The target is a polymerase beta nucleotidyltransferase domain-containing protein from Sphingobacteriaceae: MTDYLKIVKEIILKRVPLRDYSVFLFGSRARATNHDKSDIDVGVWGNAPLSKFLKSDLQDELDESIVPYKIDVIDFYKASDEFKAQALQKIEIWSLSKDSKLNSEASPKL

The starting binder is a nanobody: QVQLQESGGGLVQAGGSLRLSCAGSGRTERIAVMAWFRQAPGKEREFVSSILIRKGTTVYRDSVKGRFTIARDNAANAVYLQMNSLKPEDTAVYYCAAKEKRPYQHYWGQGTQVTVSS

Folding the sequences together gives this model.
Amino acid sequence: MTDYLKIVKEIILKRVPLRDYSVFLFGSRARATNHDKSDIDVGVWGNAPLSKFLKSDLQDELDESIVPYKIDVIDFYKASDEFKAQALQKIEIWSLSKDSKLNSEASPKL
Amino acid sequence: QVQLQESGGGLVQAGGSLRLSCAGSGRTERIAVMAWFRQAPGKEREFVSSILIRKGTTVYRDSVKGRFTIARDNAANAVYLQMNSLKPEDTAVYYCAAKEKRPYQHYWGQGTQVTVSS
């Protein structure tokens, strides 16, 4: 079995400023309800929107990788409260920033 | 509609070198990226290196950086992996992979054995 999630994680964690943004897997792959060709959904969340240039460069690098699935990088700063509530029910944390809202909203115990 | 054939595997002593080749045939004009993966017995298949066909941008797993080099053959639709300073832990079946532009199609070769003796 090929671990494409590790490739995606390495690409994202290299580019995202991890002091300012938390990074986590969500969606069907985090819930373990995915099928073989399911999208890979990755959340990024900080106290400011993710730079549009950074997000664009990140999407380009992910699209050009050997990973054969669609990869969606979602900026949770801009996401609705309803979307956050549903998405954050089950996540796999890849990196936590010091001032992460993820600690205060998705994980009441640390 | 794309076939990949690896060659160049074999037995080598630790510290030695091997060069793997992967030749693509068929309708290869849509291939955007080619890569090497490897699988040791009882382990999951792991990424080794990739190259973007047009831009030439390369990516390496950390454990092979500085020892392995992926490059595109001048003949196009082929890549090689130059493996230097080989270690016993590099022993594996090495697989070539290729991915098309959207819609994504993914192709695998059959693999070539690399064995590094101590």

The site on the target takes in an early helical stretch from Asp3 to Arg15, an acidic helical stretch from Asp57 to Glu64, and the loop that follows, Ser65 to Lys70. Residues are numbered sequentially along each chain, without an antibody numbering scheme.

Nothing here is measured: all structures and effects on binding are computed predictions. Each candidate makes one swap in the template, the best binder so far. The first template is the starting nanobody, which has no reliably modelled position on the target.

Would L52W, in CDR2, change how the binder holds the target? Yes, it is predicted to bind more weakly. Tryptophan is much bulkier than leucine, but neither version docks convincingly, so no contact can be blamed.

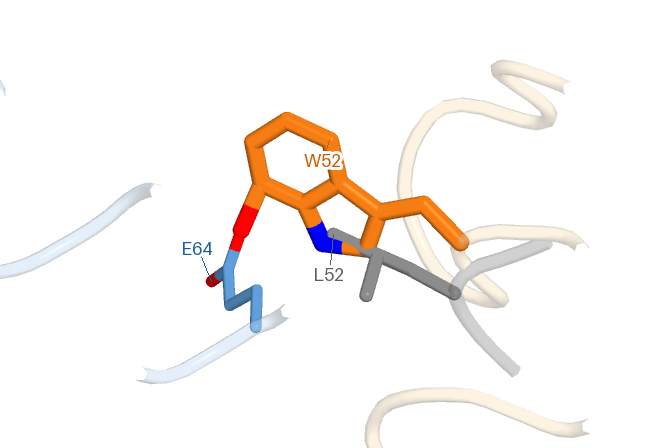
L52W near target Glu64, with the old side chain gray, the new one orange and target residues blue. These views use one predicted model apiece and draw its polar contacts as dashes; the discussion ignores those that don't recur across predictions.

With Y104F, in CDR3, does the candidate hold the target more tightly or more loosely than the template does? Neither; predicted binding looks about equal. The swap keeps the aromatic ring and removes its hydroxyl. With both complexes uncertain, this says little about what the ring touches.

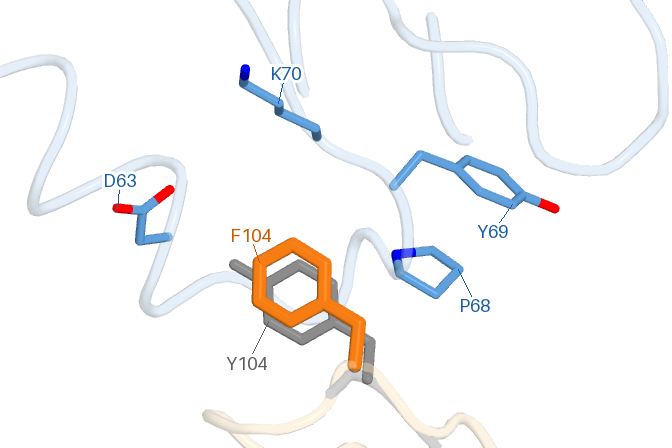
Y104F with target Asp63, Pro68, Tyr69 and Lys70.

Suppose we need a binder at least as good as the template: does A35R, in CDR1, clear that bar? No, it is predicted to fall short. A long, charged arginine needs far more room than alanine. Crowding is plausible, though there is no trustworthy pose to confirm it.

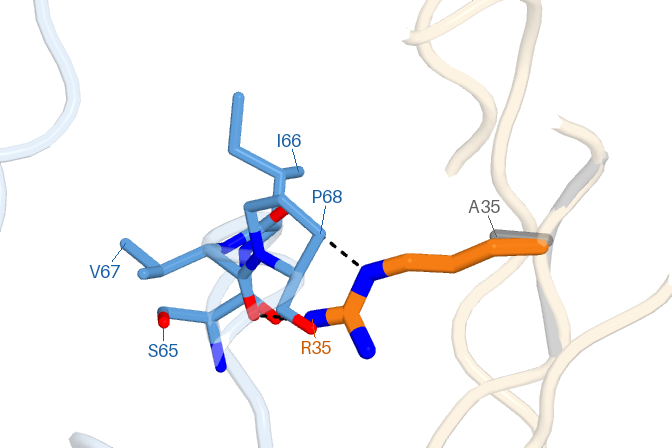
A35R with target Ser65 to Pro68, the old binder laid onto the new pose.

True or false: K99R, in CDR3, boosts affinity? False; predicted affinity goes down. The positive charge stays, now spread over a broader, flatter group. The docking is still too uncertain to explain the loss.

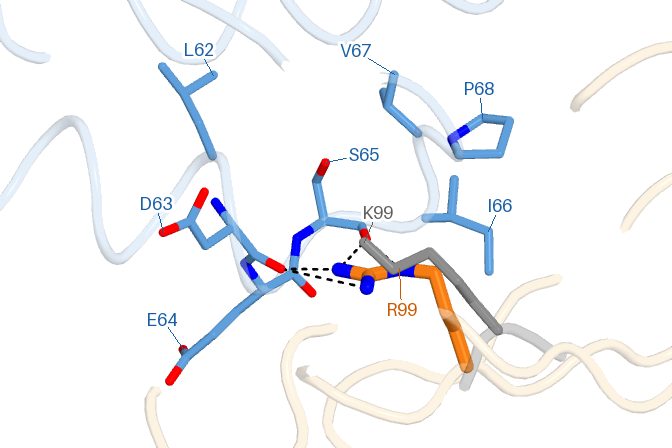
K99R with target Leu62 to Pro68.

Does binding survive V33M, in CDR1, intact? No, it is expected to weaken. Methionine is longer and more flexible than valine and similarly nonpolar. Neither gives a dependable complex, so the starting sequence remains the template.

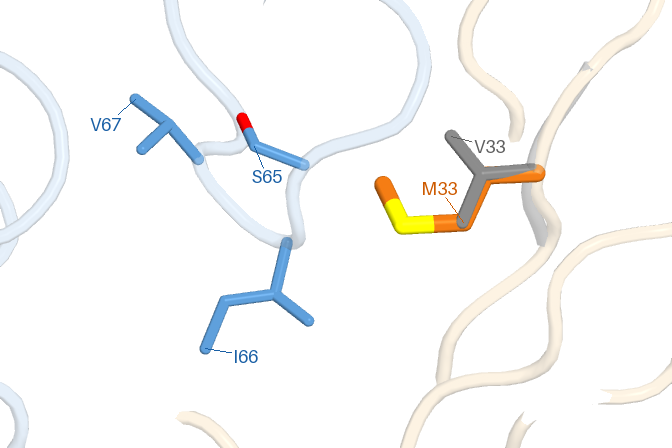
V33M with target Ser65, Ile66 and Val67, the old binder laid onto the new pose.

Would V33S, at the same position, make any difference to binding? Yes, predicted binding is far stronger, and a credible complex appears. Binder Ser33 hydrogen-bonds to the backbone of target Glu64, Ser65 and Ile66 and rests against Ser65, just where the helix gives way to the loop. A small side chain may let CDR1 approach closely, with the hydroxyl reaching exposed backbone groups. This swap changes both size and polarity, so it cannot tell us which matters. V33S enters the template.

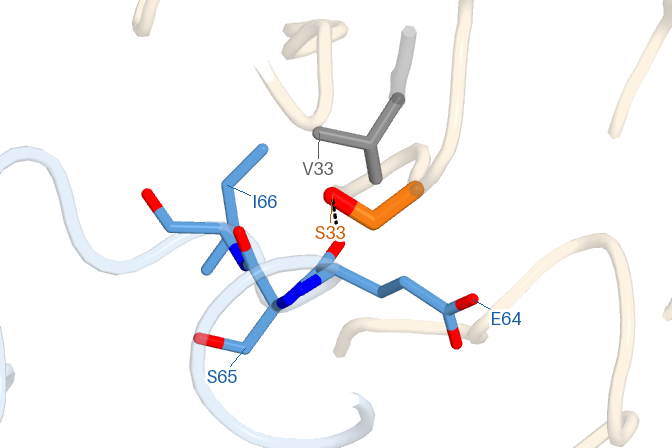
V33S with target Glu64, Ser65 and Ile66.

Does S33L leave the binder better or worse off? Far worse, by prediction. Leucine cannot make serine's side-chain hydrogen bonds to the target backbone, and the binder no longer settles into a reliable position. Like valine and methionine, it may be too large for so close an approach.

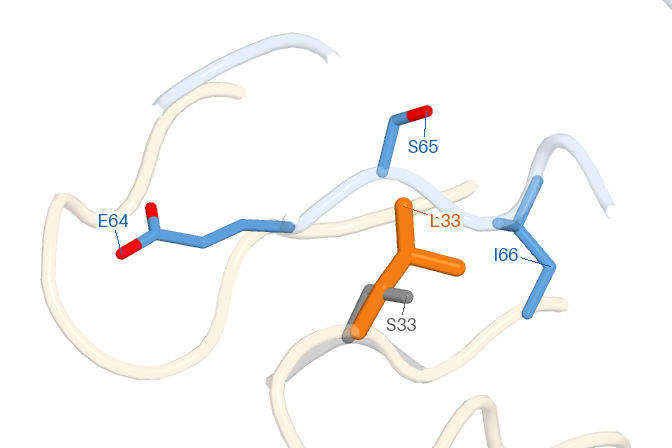
S33L with target Glu64, Ser65 and Ile66, the variant laid onto the earlier design's pose.

Is a candidate with H106L, in CDR3, at least as good as the template? Yes, and it is predicted to surpass it. Histidine hydrogen-bonds to the backbone of target Ile66 and lies against Pro68. Leucine gives up that bond and packs against both of these nonpolar residues, which suggests a better fit to the loop.

Elsewhere, binder Ser33 gains contact with Ile66 and binder Tyr104 with Pro68. Binder Phe37 loses touch with Ile66, and binder Val59 and Lys65 with target Glu10. The benefit may therefore involve a shift of the whole interface. H106L is carried forward.

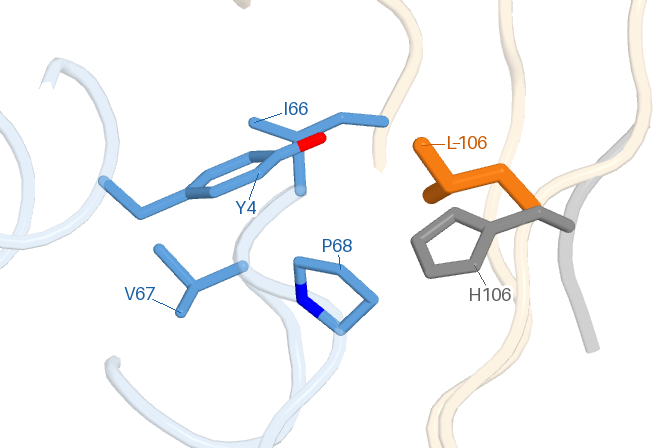
H106L with target Tyr4, Ile66, Val67 and Pro68.

True or false: Q105E, next door in CDR3, raises affinity? False; computed affinity stays about level. Glutamine only grazes target Pro68, and glutamate makes no consistent contact. The added negative charge seems to lie too far out to matter, and Gln105 stays.

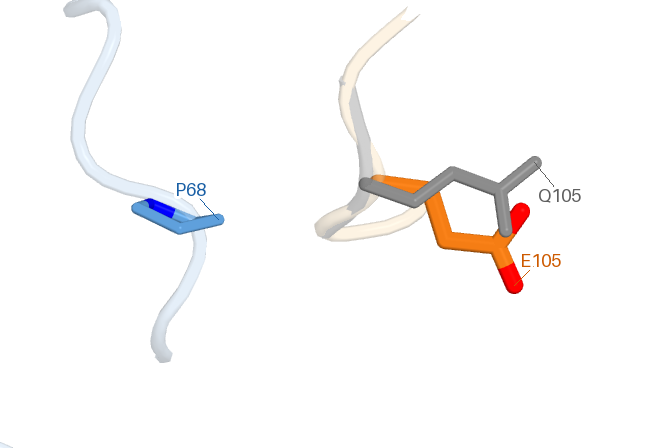
Q105E with target Pro68.

Does binding come through A97T, at the base of CDR3, intact? Yes, it is predicted to be about the same. Alanine and the somewhat larger threonine both just brush target Ile66. Binder Val59 and Lys65 regain target Glu10 while binder Leu52 loses target Glu64, with no net benefit, so the template is unchanged.

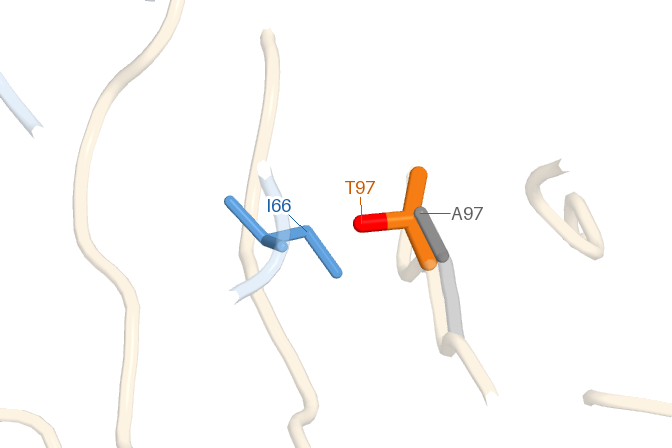
A97T with target Ile66.

Would T58H, in CDR2, alter binding? No, the modelled strength is essentially the same. Threonine makes glancing contact with target Glu10, and histidine with Glu10 and Lys14, so this side chain appears peripheral. Binder Leu52 loses its packing on target Glu64 and binder Lys55 its salt bridge to target Asp57, at no evident cost.

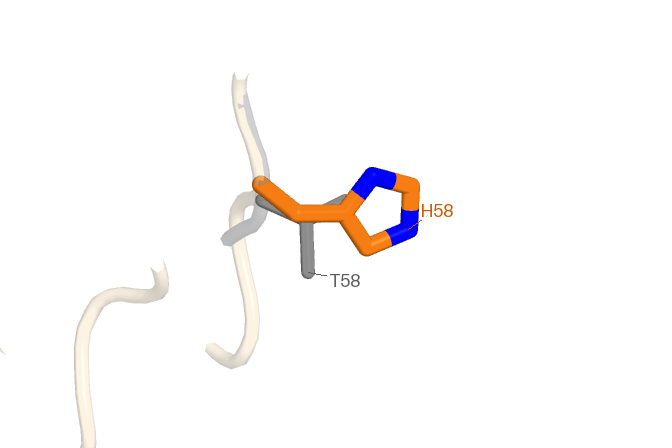
T58H, with no target residue close enough to be drawn.

Is binding stronger or weaker with M34E, in CDR1? Neither; the prediction is about even. Both side chains hardly reach target Ile66, although binder Val59 picks up target Glu10. This position usually points into a nanobody's core, where a charge could harm folding, so a level result is no reason to adopt it.

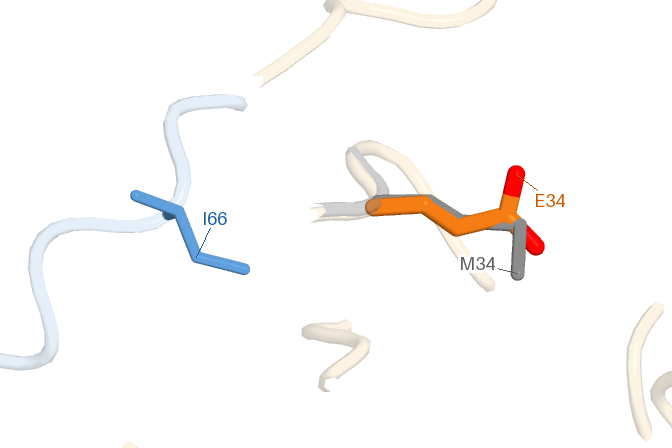
M34E with target Ile66.

Does A97K meet the standard set by the template? No, its predicted binding falls short. Where alanine only skims target Ile66, lysine packs against it and hydrogen-bonds to target Tyr4. The Glu10 contacts also return. However, binder Leu106 loses Ile66 and binder Tyr104 loses target Lys70. Since threonine is tolerated here, the likely trouble is that a long, charged side chain disturbs its CDR3 neighbours. New contacts can cost more than they bring.

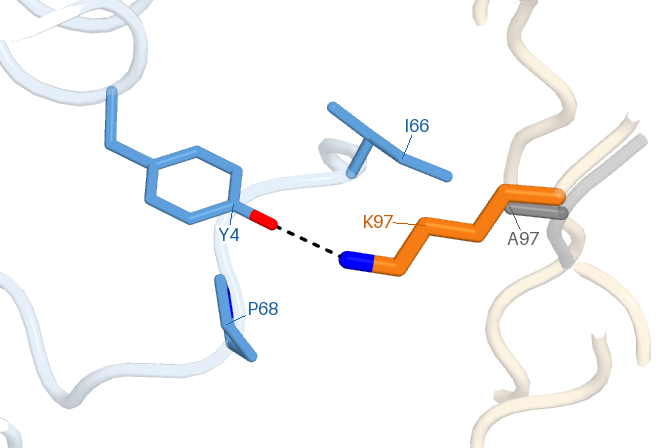
A97K with target Tyr4, Ile66 and Pro68.

True or false: S33A increases affinity? False; expected affinity holds about level. Alanine drops serine's hydrogen bonds to the target backbone but still nestles against Ser65 and Ile66. Binder Lys99 gains contact with target Ser65, and binder Lys65 pairs with target Glu10. The hydroxyl thus looks dispensable, and small size is the better explanation for serine's advantage over valine. The template keeps serine.

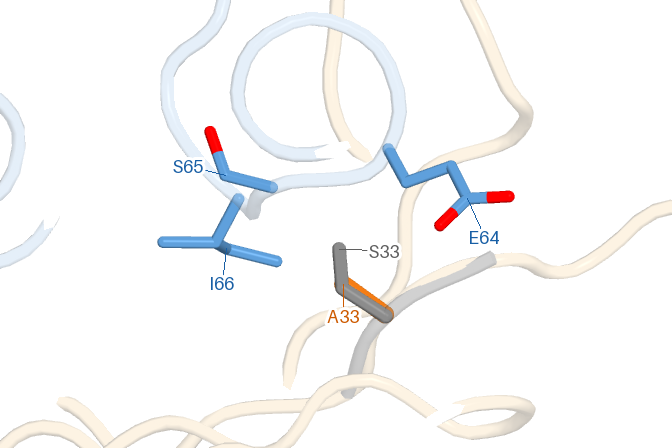
S33A with target Glu64, Ser65 and Ile66.

Does binding withstand L106N? Yes, it is predicted to remain about as strong. Asparagine keeps leucine's contact with target Ile66, gives up Pro68 and adds a hydrogen bond to target Tyr4, while binder Ser33 loses its packing on Ile66. A nonpolar side chain is evidently not required here. Leucine and asparagine have similar branched shapes and both pack on Ile66, which may be their advantage over histidine's ring. Leucine stays.

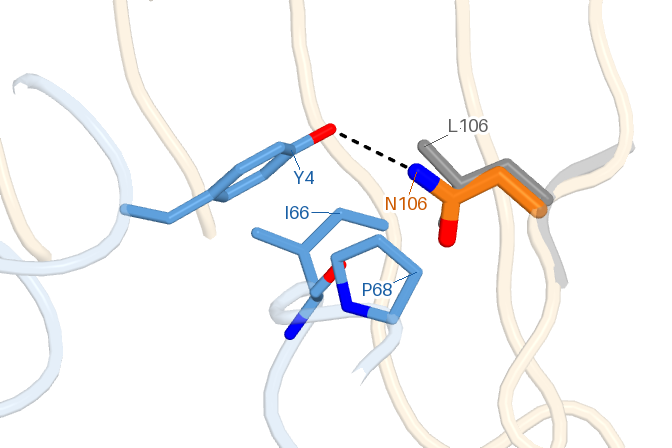
L106N with target Tyr4, Ile66 and Pro68.

Would R102L, in CDR3, change the binder's grip? No, there is essentially no predicted difference. In this template arginine only fleetingly meets target Asp63, and leucine has no lasting partner. Binder Val59 and Lys65 again reach target Glu10. A loosely held, probably exposed charge pair seems to be worth little, and the swap is not kept.

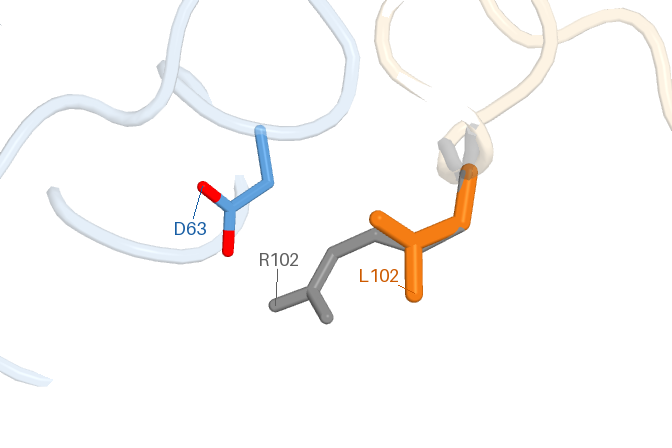
R102L with target Asp63.

Does S33I help or hurt binding? It is predicted to hurt it greatly. Isoleucine still packs on target Ser65 and Ile66 but loses serine's backbone hydrogen bonds. Alanine loses them harmlessly, so bulk is the likelier cause.

The surrounding contacts rearrange as well. Binder Ala32, Ser50 and Leu52 lose target Glu64, Ile66 and Glu61, respectively. Binder Phe37 and Phe47 move onto Ile66, and binder Lys55 pairs with Glu64, without making up the loss. The larger side chain appears to lever the binder out of its seat.

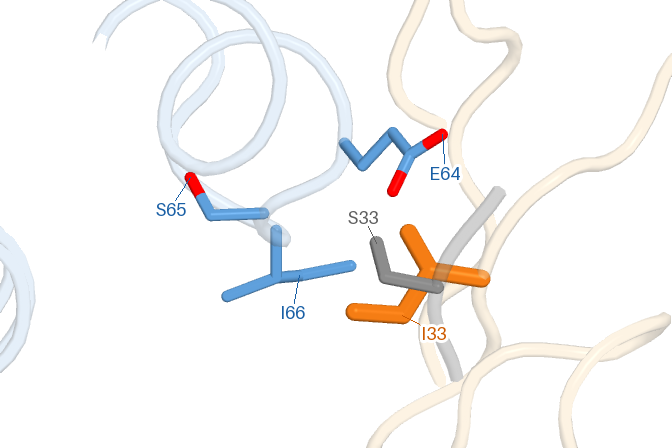
S33I with target Glu64, Ser65 and Ile66.

Is a candidate with A32S, in CDR1, at least the template's equal? Yes, it roughly matches it in predicted binding. Serine preserves alanine's packing on target Glu64 and adds a hydrogen bond to that residue's backbone. The new bond may merely replace one with water, and Ala32 is retained.

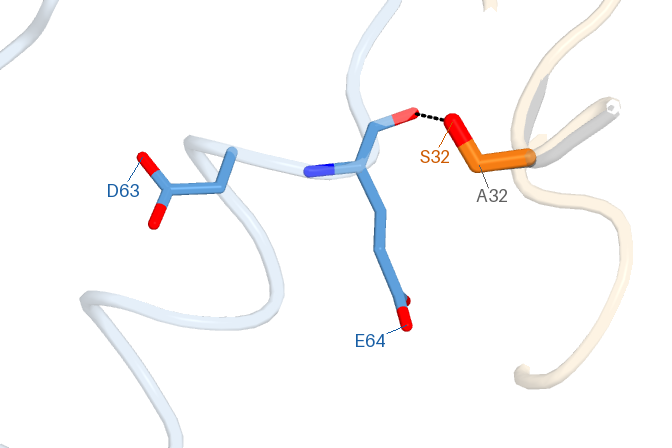
A32S with target Asp63 and Glu64.

True or false: L52I, in CDR2, improves affinity? True, predicted affinity goes up. Leucine and isoleucine both pack on target Glu61, Glu64 and Ser65, so the visible differences lie next door. Binder Arg54 gains a salt bridge to target Asp57 and packs on Glu64, and binder Lys55 packs on Glu61. Isoleucine branches closer to the backbone, which may position CDR2 so that its positive side chains meet the acidic helix more closely. L52I joins the template.

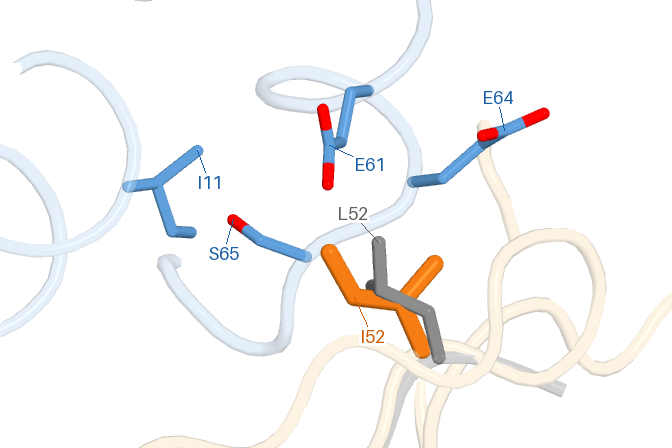
L52I with target Ile11, Glu61, Glu64 and Ser65.

The best design overall combines V33S, H106L and L52I. It has a confidently modelled interface and is predicted to bind far better than the start: QVQLQESGGGLVQAGGSLRLSCAGSGRTERIASMAWFRQAPGKEREFVSSIIIRKGTTVYRDSVKGRFTIARDNAANAVYLQMNSLKPEDTAVYYCAAKEKRPYQLYWGQGTQVTVSS

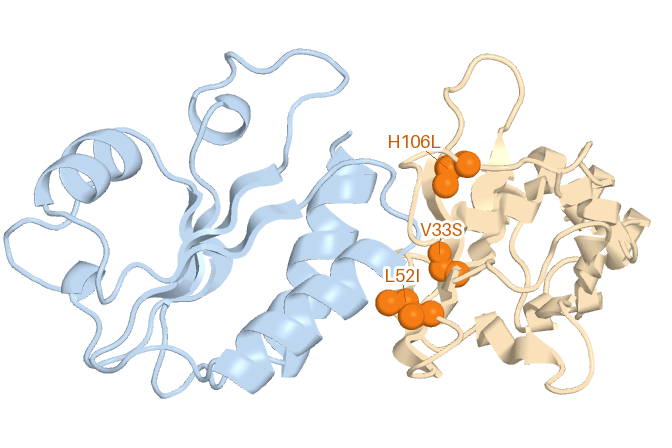
The whole final complex, with the target pale blue, the binder pale orange and the side chains that differ from the start as orange spheres.

Above all, the predictions favor a very small side chain at binder position 33, against target Glu64 to Ile66. Serine or alanine serves, while valine, methionine, leucine and isoleucine all fare poorly. Around it, binder Ala35, Ser50, Lys99 and Leu106 enclose target Ile66, and binder Tyr104 covers Pro68 to Lys70. Position 106 does best with a medium-sized side chain that packs on Ile66, either leucine or asparagine. Position 104 accepts phenylalanine, though that comparison rests on uncertain poses.

Along the acidic helix, the models favor isoleucine at binder position 52, with positive charges nearby. Binder Arg54 pairs with target Asp57 and Glu64, Lys55 with Asp57 and Glu61, Lys101 with Asp60, and Arg102 with Asp63. Their individual worth is unproven: Arg102 is replaceable in an earlier template, and Lys55 also sits near the like charge of target Arg15.

On the target's early helix, binder Phe37 packs on Tyr4, Phe47 on Asp3 and Ile7, and Val59 on Ile7 and Glu10. Binder Thr57 hydrogen-bonds to target Arg15 and Glu61, and binder Arg61 and Lys65 form salt bridges to target Asp3 and Glu10. The Glu10 contacts come and go without tracking the outcome.

Besides bulk at 33, the predictions argue against lysine at 97 and, from less certain poses, arginine at 35 or 99 and tryptophan at 52. The swaps tried at 32, 34, 58, 102 and 105 make little difference. Overall, the predictions favor a close fit around the target's helix-to-loop junction over simply adding hydrogen bonds.